# Editing an antibody against the ubiquitin-like domain of ZK688.5

The target is the ubiquitin-like domain of *Caenorhabditis elegans* ZK688.5: IRVTLKTLDDREATVTIGLQDTIQSLIDLGRREMNIQSGFQRVIAGGRVLNSTQTVQAAGISDGQTVHLVDRGPSG

The starting antibody Fv, numbered sequentially along each chain: VH: QVQLVQSGAEMKKPGASVKVSCKASGYTFTDSVMHWVRQAPGQGLEWMGWIFIEYDITNYAQKFQDWVTMTRDTSINTAYMELRLRSDDTAVYYCARGLSSENGGNLADWGQGTLVTVSS VL: DIQMTQSPSFLSASVGDRVTITCRASQGVNDRLAWYQQKPGKAPKLLIYAASSLQRGVPSRFGGSGSGTEFTLTISSLQPEDFATYYCQQNFSTPSTFGPGTKVEIK

Here is the predicted structure of the unmutated complex.
Amino acid sequence: IRVTLKTLDDREATVTIGLQDTIQSLIDLGRREMNIQSGFQRVIAGGRVLNSTQTVQAAGISDGQTVHLVDRGPSG
Amino acid sequence: QVQLVQSGAEMKKPGASVKVSCKASGYTFTDSVMHWVRQAPGQGLEWMGWIFIEYDITNYAQKFQDWVTMTRDTSINTAYMELRLRSDDTAVYYCARGLSSENGGNLADWGQGTLVTVSS
Amino acid sequence: DIQMTQSPSFLSASVGDRVTITCRASQGVNDRLAWYQQKPGKAPKLLIYAASSLQRGVPSRFGGSGSGTEFTLTISSLQPEDFATYYCQQNFSTPSTFGPGTKVEIK
């Protein structure tokens, strides 16, 4: 499926990812495609924070959906 | 106790905009996602979008993309929904709180609703 | 988009009846389905989340079941205060969508 990755500073990239790939793989793709060196603390889609170990399919991500990569998480 | 208190009813003409406020209390405002849902007279519920309060991230249903803007002011614990109105936008507009957790998206707390009437 | 349907659209029942309302999703939504009750002039009230979990403060006569594409809301013994319209909502995939509603009326 195609997913648009977006950061808080409005960088974005559209990537292709498999339904059985993990959310962590999506994060890794986003860092590479947008040449970002910082780690992302949270991944947000569908109004919720996603677990990085889920598959794309299990997380409910649809073709063409926007997924937000956030480099600020709770400090705890 | 969670409360969401919305601004009062509005009467508008097509082409005008309305900005509905939703003041939150009884919880940590930034730990939540605020959803907006409308209901035309005699009709069912229609989801419009959400705003992730902590990060000011918005997501709108495609039908409302380019027509709605959702914002918030964390200093006064208030969310806003602004809509550029067409004649078929008469509805009650609700704010509803969802949690940001993995099990989020359930709308446990609702505002009382704001009637927006659009008349030519 | 995931389309939600409900059956029946209308239901006439007596106090004490067992009531079952069905919700169907056009695609699998796992267990990310909620049920709401709405009375005239009032905001919806969450009854069931995660398909079968009872929201705090909701009477135990309400129960939810199902997964994937087919879900039910059951009221085991209908009370006078249960006459309302009931909506399902999927919150699995964006955009979140509601069913068209089931109105439960007094017979």

All structures and binding effects here are predicted by computation, not measured in a laboratory.

## 1. Heavy-chain Phe52Pro/Tyr55Arg/Leu99Ala

Problem: Phe52 rests on target Ile44, Gly47 and Val49. Tyr55 covers target Leu8, Ile44 and Val70 and hydrogen-bonds to Arg42 and the Arg72 backbone. Leu99 grazes target Gly47. What does replacing them do?

Solution: Predicted affinity decreases, and the starting design stays. The mutant cannot be placed reliably. Stripping aromatic rings from a hydrophobic patch and adding positive charge near arginines are plausible causes.

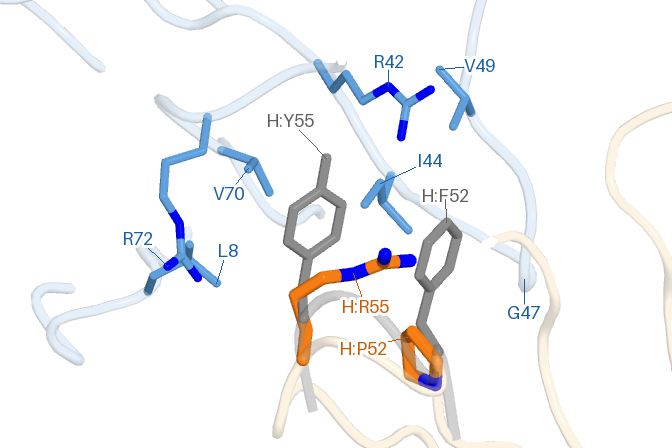
Heavy-chain Tyr55Arg/Phe52Pro overlaid on the starting pose near target Arg42, Ile44 and Val70, with old side chains gray, new ones orange and target residues blue. Throughout, dashed lines are the polar contacts of just the one model drawn; the discussion ignores those that don't recur across predictions.

## 2. Heavy-chain Gly104Gln

Problem: Gly104 in CDR-H3 only brushes target Arg48. Does a side chain here matter?

Solution: Predicted affinity is essentially unchanged, and the edit is dropped. Gln104 leans against Arg48, but the added contact apparently contributes little.

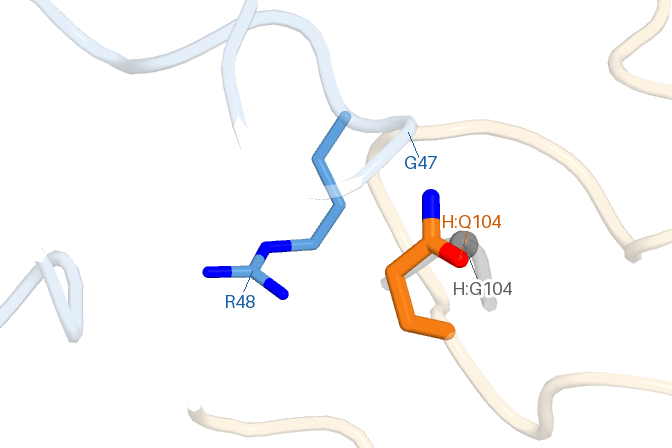
Heavy-chain Gly104Gln beside target Gly47 and Arg48.

## 3. Light-chain Arg32Asp

Problem: Arg32 in CDR-L1 lies against target Arg48, bringing like charges together. What follows from reversing its charge?

Solution: The edit is predicted to weaken binding greatly and is discarded. No dependable pose emerges. The long side chain's packing may matter more than its charge.

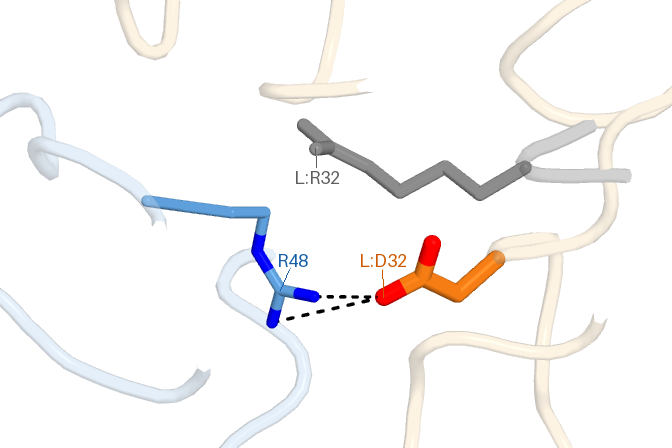
Light-chain Arg32Asp with target Arg48.

## 4. Heavy-chain Val33Thr/Ser101Glu and light-chain Arg32Gln

Problem: Val33 touches target Gly47, Ser101 skims target Arg48 and Val49, and Arg32 flanks Arg48. How does this mutant compare?

Solution: It is predicted to destabilize the complex, so the starting design stays. Its placement is uncertain. Losing Arg32 may again contribute, but the edits cannot be separated.

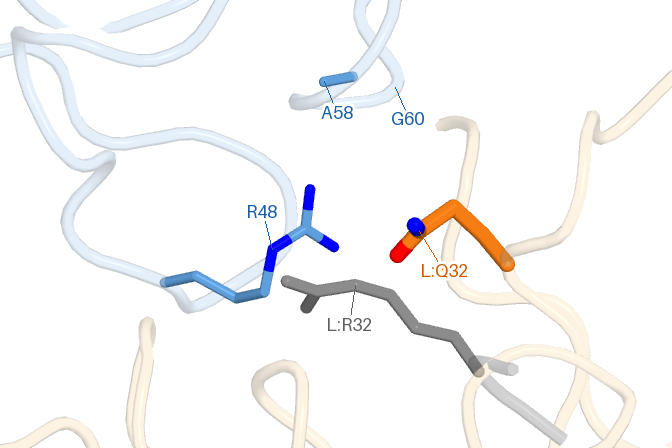
Light-chain Arg32Gln near target Arg48, Ala58 and Gly60.

## 5. Heavy-chain Leu107Phe and light-chain Ser93Tyr/Thr94Asn

Problem: Leu107 has no lasting target contact. In CDR-L3, Ser93 hydrogen-bonds to target Ser62, and Thr94 lightly touches target Gly46 and Gln65. What do larger residues do?

Solution: Predicted affinity increases, making this the best design so far. Tyr93 trades the hydrogen bond for contact with Gly60, Asn94 settles against Gly46, and light-chain Phe92 gains target Ala58. Phe107 still has no steady contact. Closer packing over the exposed glycine backbones may help, though no edit alone earns the credit.

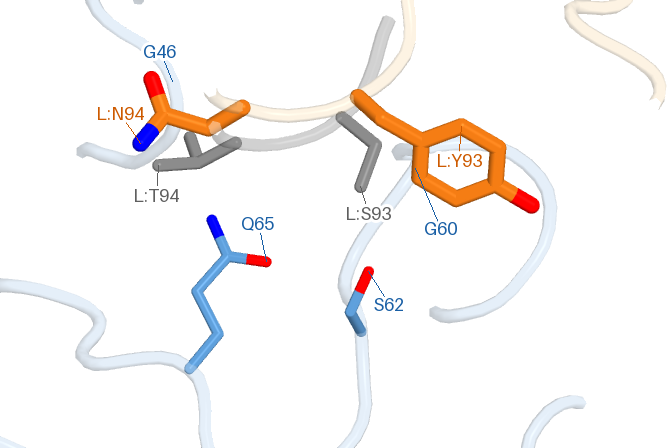
Light-chain Ser93Tyr/Thr94Asn with target Gly46, Gly60, Ser62 and Gln65.

## 6. Heavy-chain Phe52Leu/Glu54Met and light-chain Tyr93Gln

Problem: Phe52 contacts target Ile44 and Gly47 through Val49, Glu54 forms a salt bridge with target Arg42, and Tyr93 covers target Gly60. What happens when they change together?

Solution: Predicted affinity decreases sharply, and the mutant is dropped. Its binding mode is unresolved. The loss of flat rings, of the negative charge, or of both could be responsible.

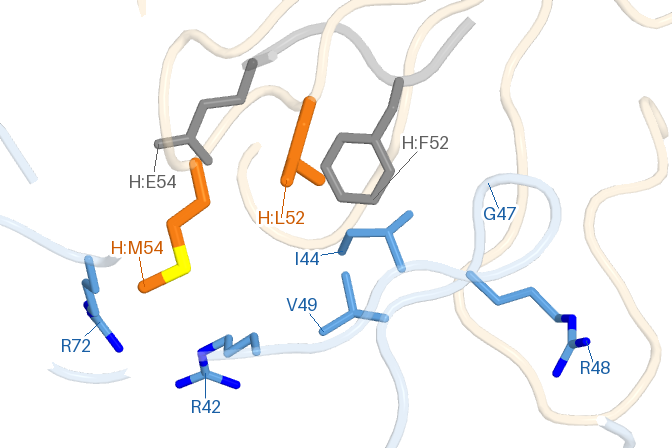
Heavy-chain Phe52Leu/Glu54Met near target Arg42, Ile44 and Val49.

## 7. Heavy-chain Glu54Ser and light-chain Phe92Leu/Asn94Gly

Problem: Glu54 pairs with target Arg42. Phe92 lies over target Ala58, Ala59 and Gly60, its backbone bonded to Arg48, while Asn94 meets target Gly46. How do smaller residues fare?

Solution: They are predicted to destabilize the complex severely and are not kept. No reliable pose is found. Serine cannot form the salt bridge, and the light-chain edits probably reduce packing.

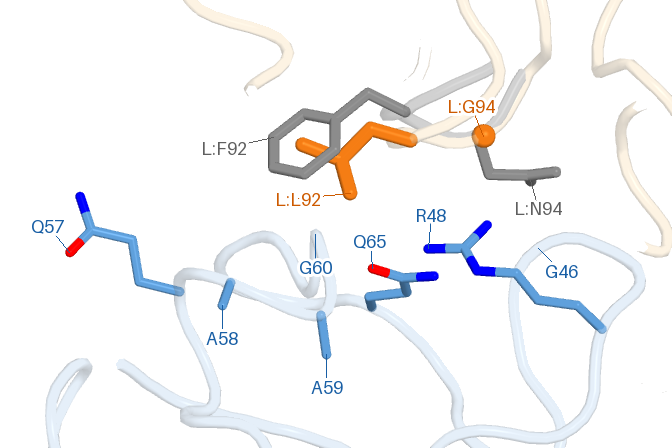
Light-chain Phe92Leu/Asn94Gly near target Gly46, Arg48 and Ala58 through Gly60.

## 8. Heavy-chain Trp50Arg

Problem: Trp50 in CDR-H2 lies across target Gly46 and Gly47. What is the effect of arginine?

Solution: Binding is predicted to weaken greatly, so Trp50 stays. The mutant has no clear placement. A broad, rigid ring likely suits this glycine turn better than a flexible, charged side chain.

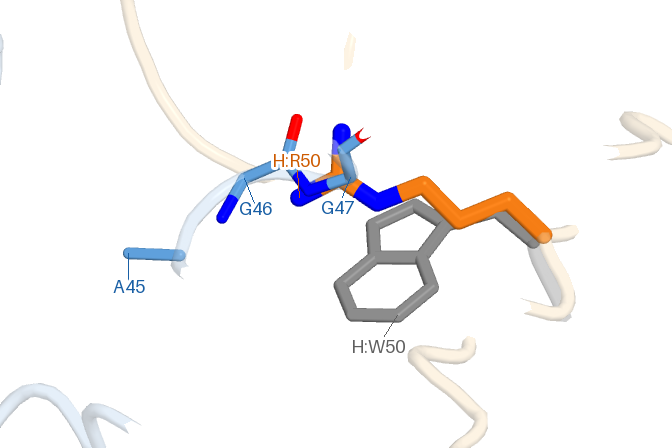
Heavy-chain Trp50Arg overlaid on the earlier pose beside target Ala45, Gly46 and Gly47.

## 9. Heavy-chain Leu99Lys

Problem: Leu99 in CDR-H3 scarcely reaches target Gly47. What does lysine do here?

Solution: Predicted affinity decreases steeply, the pose becomes uncertain, and the edit is dropped. So faint a contact does not explain this; leucine may support the loop's shape.

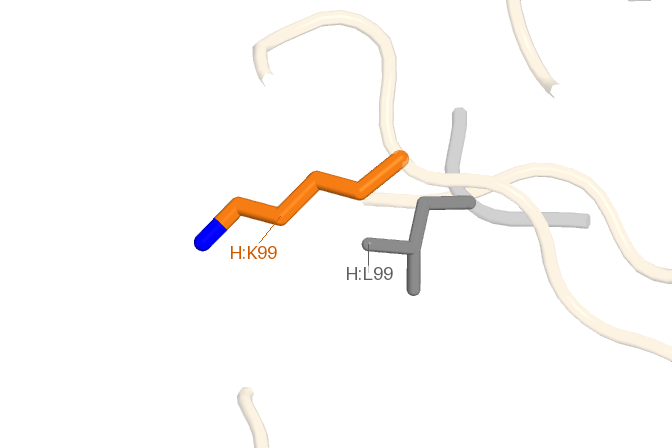
Heavy-chain Leu99Lys, with no target residue near enough to draw.

## 10. Light-chain Asn91His

Problem: Asn91 hydrogen-bonds to target Arg48 through its own backbone. Does the side chain matter?

Solution: Histidine is predicted to strengthen binding and joins the best design so far. The backbone bond persists, while heavy-chain Phe52 loses touch with Arg48. These contacts do not explain the gain.

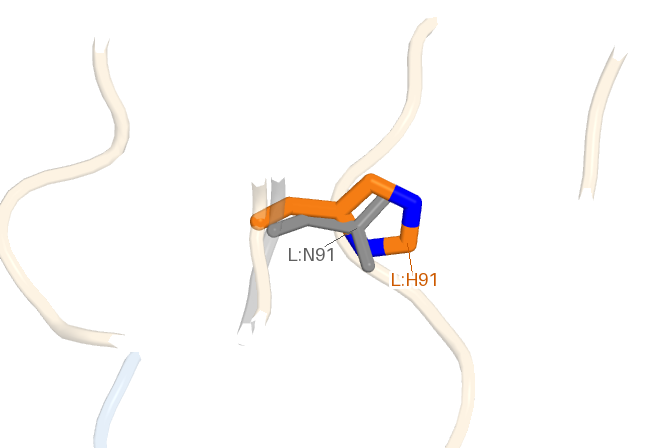
Light-chain Asn91His, with no target residue near enough to draw.

## 11. Heavy-chain Ser101His

Problem: Ser101 makes only glancing contact with target Arg48 and Val49. What does a ring change?

Solution: The edit is predicted to stabilize the complex and is carried forward. His101 touches just as lightly, but heavy-chain Glu54 switches its salt bridge from target Arg42 to Arg72 and gains hydrogen bonds to target Ser75. The benefit may therefore be indirect.

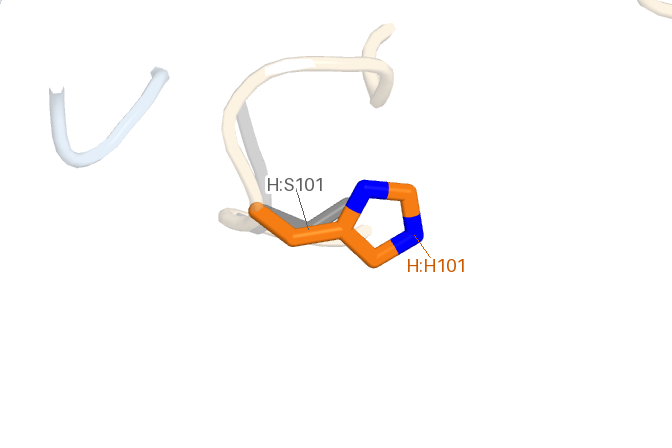
Heavy-chain Ser101His, with no target residue near enough to draw.

## 12. Heavy-chain Phe52Leu/Tyr55Asn/Ser100Lys

Problem: Phe52 and Tyr55 cover the hydrophobic patch around target Ile44, with Tyr55 also hydrogen-bonding to target Arg42, Arg72 and Gly73. Ser100 pairs backbone to backbone with target Val49. What do these replacements do?

Solution: Predicted affinity decreases greatly, and none is kept. The mutant cannot be positioned with confidence. As in mutant 1, losing both rings may leave the patch poorly covered, though Lys100 could contribute.

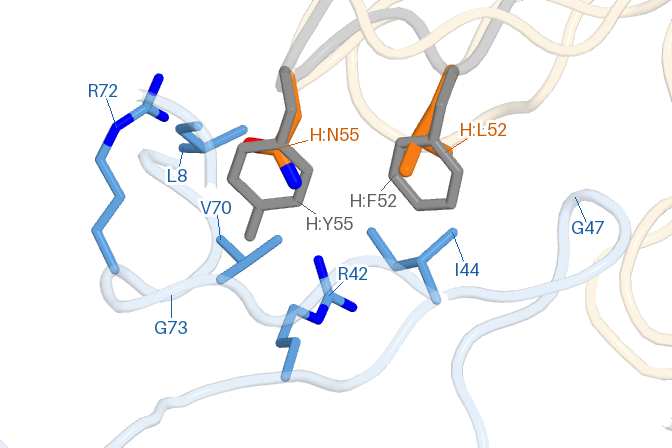
Heavy-chain Tyr55Asn/Phe52Leu overlaid on the earlier pose near target Leu8, Arg42, Ile44 and Val70.

## 13. Heavy-chain Glu102Lys

Problem: The backbone of Glu102 hydrogen-bonds to target Arg48. How does a charge reversal play out?

Solution: It is predicted to weaken binding substantially, so Glu102 stays. No trustworthy pose remains. Lysine could in principle keep the backbone bond, which suggests repulsion from Arg48 as the cause.

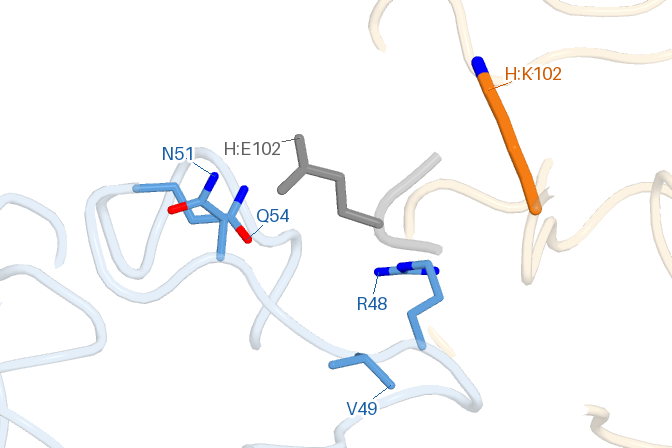
Heavy-chain Glu102Lys overlaid on the earlier pose near target Arg48, Val49, Asn51 and Gln54.

## 14. Heavy-chain His101Glu and light-chain His91Asn/Asn94Thr

Problem: His101 brushes target Arg48 and Val49, the His91 backbone bonds to Arg48, and Asn94 contacts target Gly46. What does glutamate do alongside the original light-chain residues?

Solution: Predicted affinity decreases markedly, and the mutant is dropped. Asn91 keeps the backbone bond, but Thr94 and Glu101 only graze the target. Heavy-chain Phe52 loses Gly47, Glu54 its Arg72 salt bridge, and Glu102 its Arg48 bond, while light-chain Arg32 sits close to Arg48's like charge. Undoing earlier edits seems to loosen the wider interface.

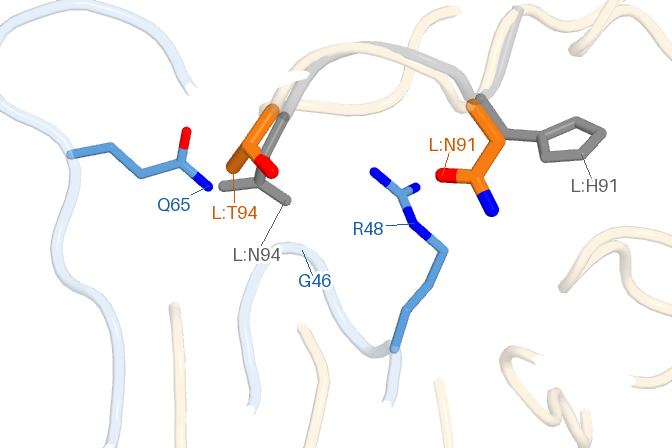
Light-chain Asn94Thr/His91Asn with target Gly46, Arg48 and Gln65.

## 15. Heavy-chain Tyr55Phe/Ile57Leu and light-chain Phe92Tyr

Problem: Tyr55 combines hydrophobic contact with hydrogen bonds to target Arg42, Arg72 and Gly73. Ile57 touches target Leu8 and His68, and Phe92 covers target Ala58 through Gly60. What do conservative edits do?

Solution: They are predicted to destabilize the complex greatly and are discarded. Leu57 keeps the same partners, and Tyr92 exchanges Ala59 for a hydrogen bond to the target Gln57 backbone. Phe55 retains Leu8, Ile44 and Val70 but loses its hydrogen bonds, and heavy-chain Glu54 loses its bonds to Arg72 and Ser75. The missing hydroxyl is the likeliest cause, though it is not tested alone.

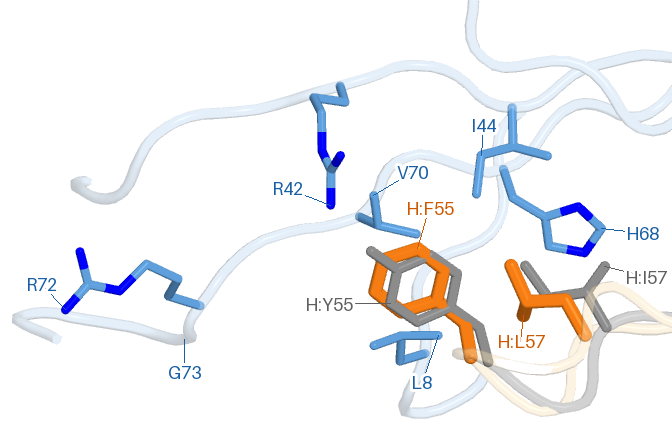
Heavy-chain Tyr55Phe/Ile57Leu near target Leu8, Arg42, His68 and Arg72.

## 16. Heavy-chain Glu54Lys

Problem: Glu54 forms a salt bridge with target Arg72, touches Pro74 and hydrogen-bonds to Ser75. What is the result with lysine?

Solution: Predicted affinity decreases drastically, so Glu54 stays. The pose is indeterminate. Lysine probably turns attraction to Arg72 into repulsion.

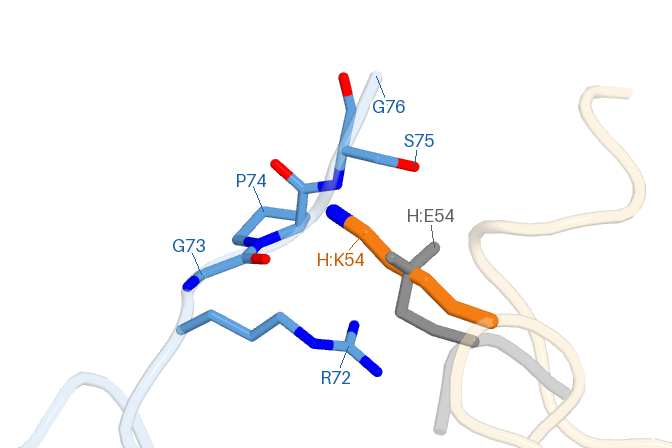
Heavy-chain Glu54Lys overlaid on the earlier pose beside target Arg72 through Gly76.

## 17. Heavy-chain Trp50Asp/Glu54Asn and light-chain Phe92Tyr

Problem: Trp50 covers target Gly46 and Gly47, Glu54 engages target Arg72 and Ser75, and Phe92 rests on target Ala58 through Gly60. How does this combination fare?

Solution: The mutant is predicted to weaken binding greatly and is not kept. It has no convincing placement. Losing the tryptophan ring and the glutamate charge likely both hurt, consistent with mutants 8 and 16.

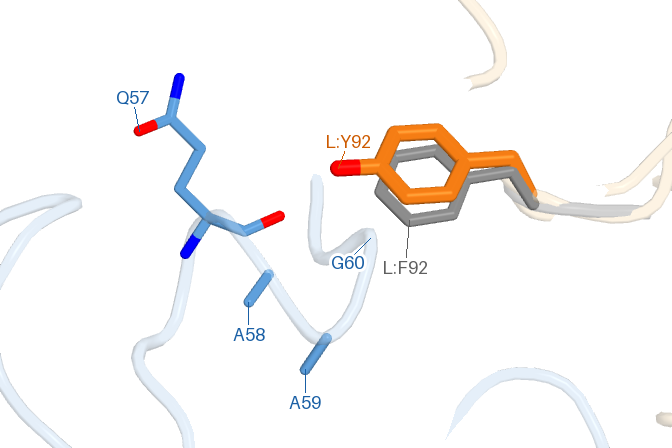
Light-chain Phe92Tyr overlaid on the earlier pose beside target Gln57 through Gly60.

## What the target wants from a binder

The best design overall is mutant 11, with heavy-chain Ser101His/Leu107Phe and light-chain Asn91His/Ser93Tyr/Thr94Asn. Its interface is modelled confidently, and its predicted affinity is far above that of the starting design.

Final sequence: VH: QVQLVQSGAEMKKPGASVKVSCKASGYTFTDSVMHWVRQAPGQGLEWMGWIFIEYDITNYAQKFQDWVTMTRDTSINTAYMELRLRSDDTAVYYCARGLSHENGGNFADWGQGTLVTVSS VL: DIQMTQSPSFLSASVGDRVTITCRASQGVNDRLAWYQQKPGKAPKLLIYAASSLQRGVPSRFGGSGSGTEFTLTISSLQPEDFATYYCQQHFYNPSTFGPGTKVEIK

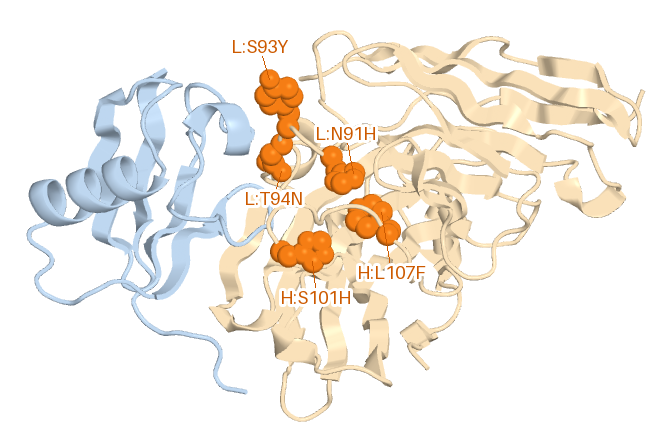
The final complex, with the target pale blue, the antibody pale orange and side chains that differ from the start as orange spheres.

The predictions favor aromatic cover for the target's hydrophobic patch and Gly46–Gly47 turn, supplied by heavy-chain Trp50, Phe52 and Tyr55, with Val33 and Ile57 alongside. Toward target Arg42 and Arg72, they favor an acid at heavy-chain 54 and, probably, the hydroxyl of Tyr55.

Target Arg48 and Val49 are held by backbone hydrogen bonds from heavy-chain 100 and 102 and light-chain 91 and 92. Nearby, histidine is favored at heavy-chain 101 and light-chain 91, perhaps for indirect reasons. Light-chain Phe92, Tyr93 and Asn94 are favored as a group over target Ala58 through Gly60 and Gly46.

The predictions argue against positive charge at heavy-chain 50, 54, 99 and 102, and against removing the CDR-H2 rings. Charge matching alone is a poor guide, however: beside target Arg48, they favor light-chain Arg32 over aspartate.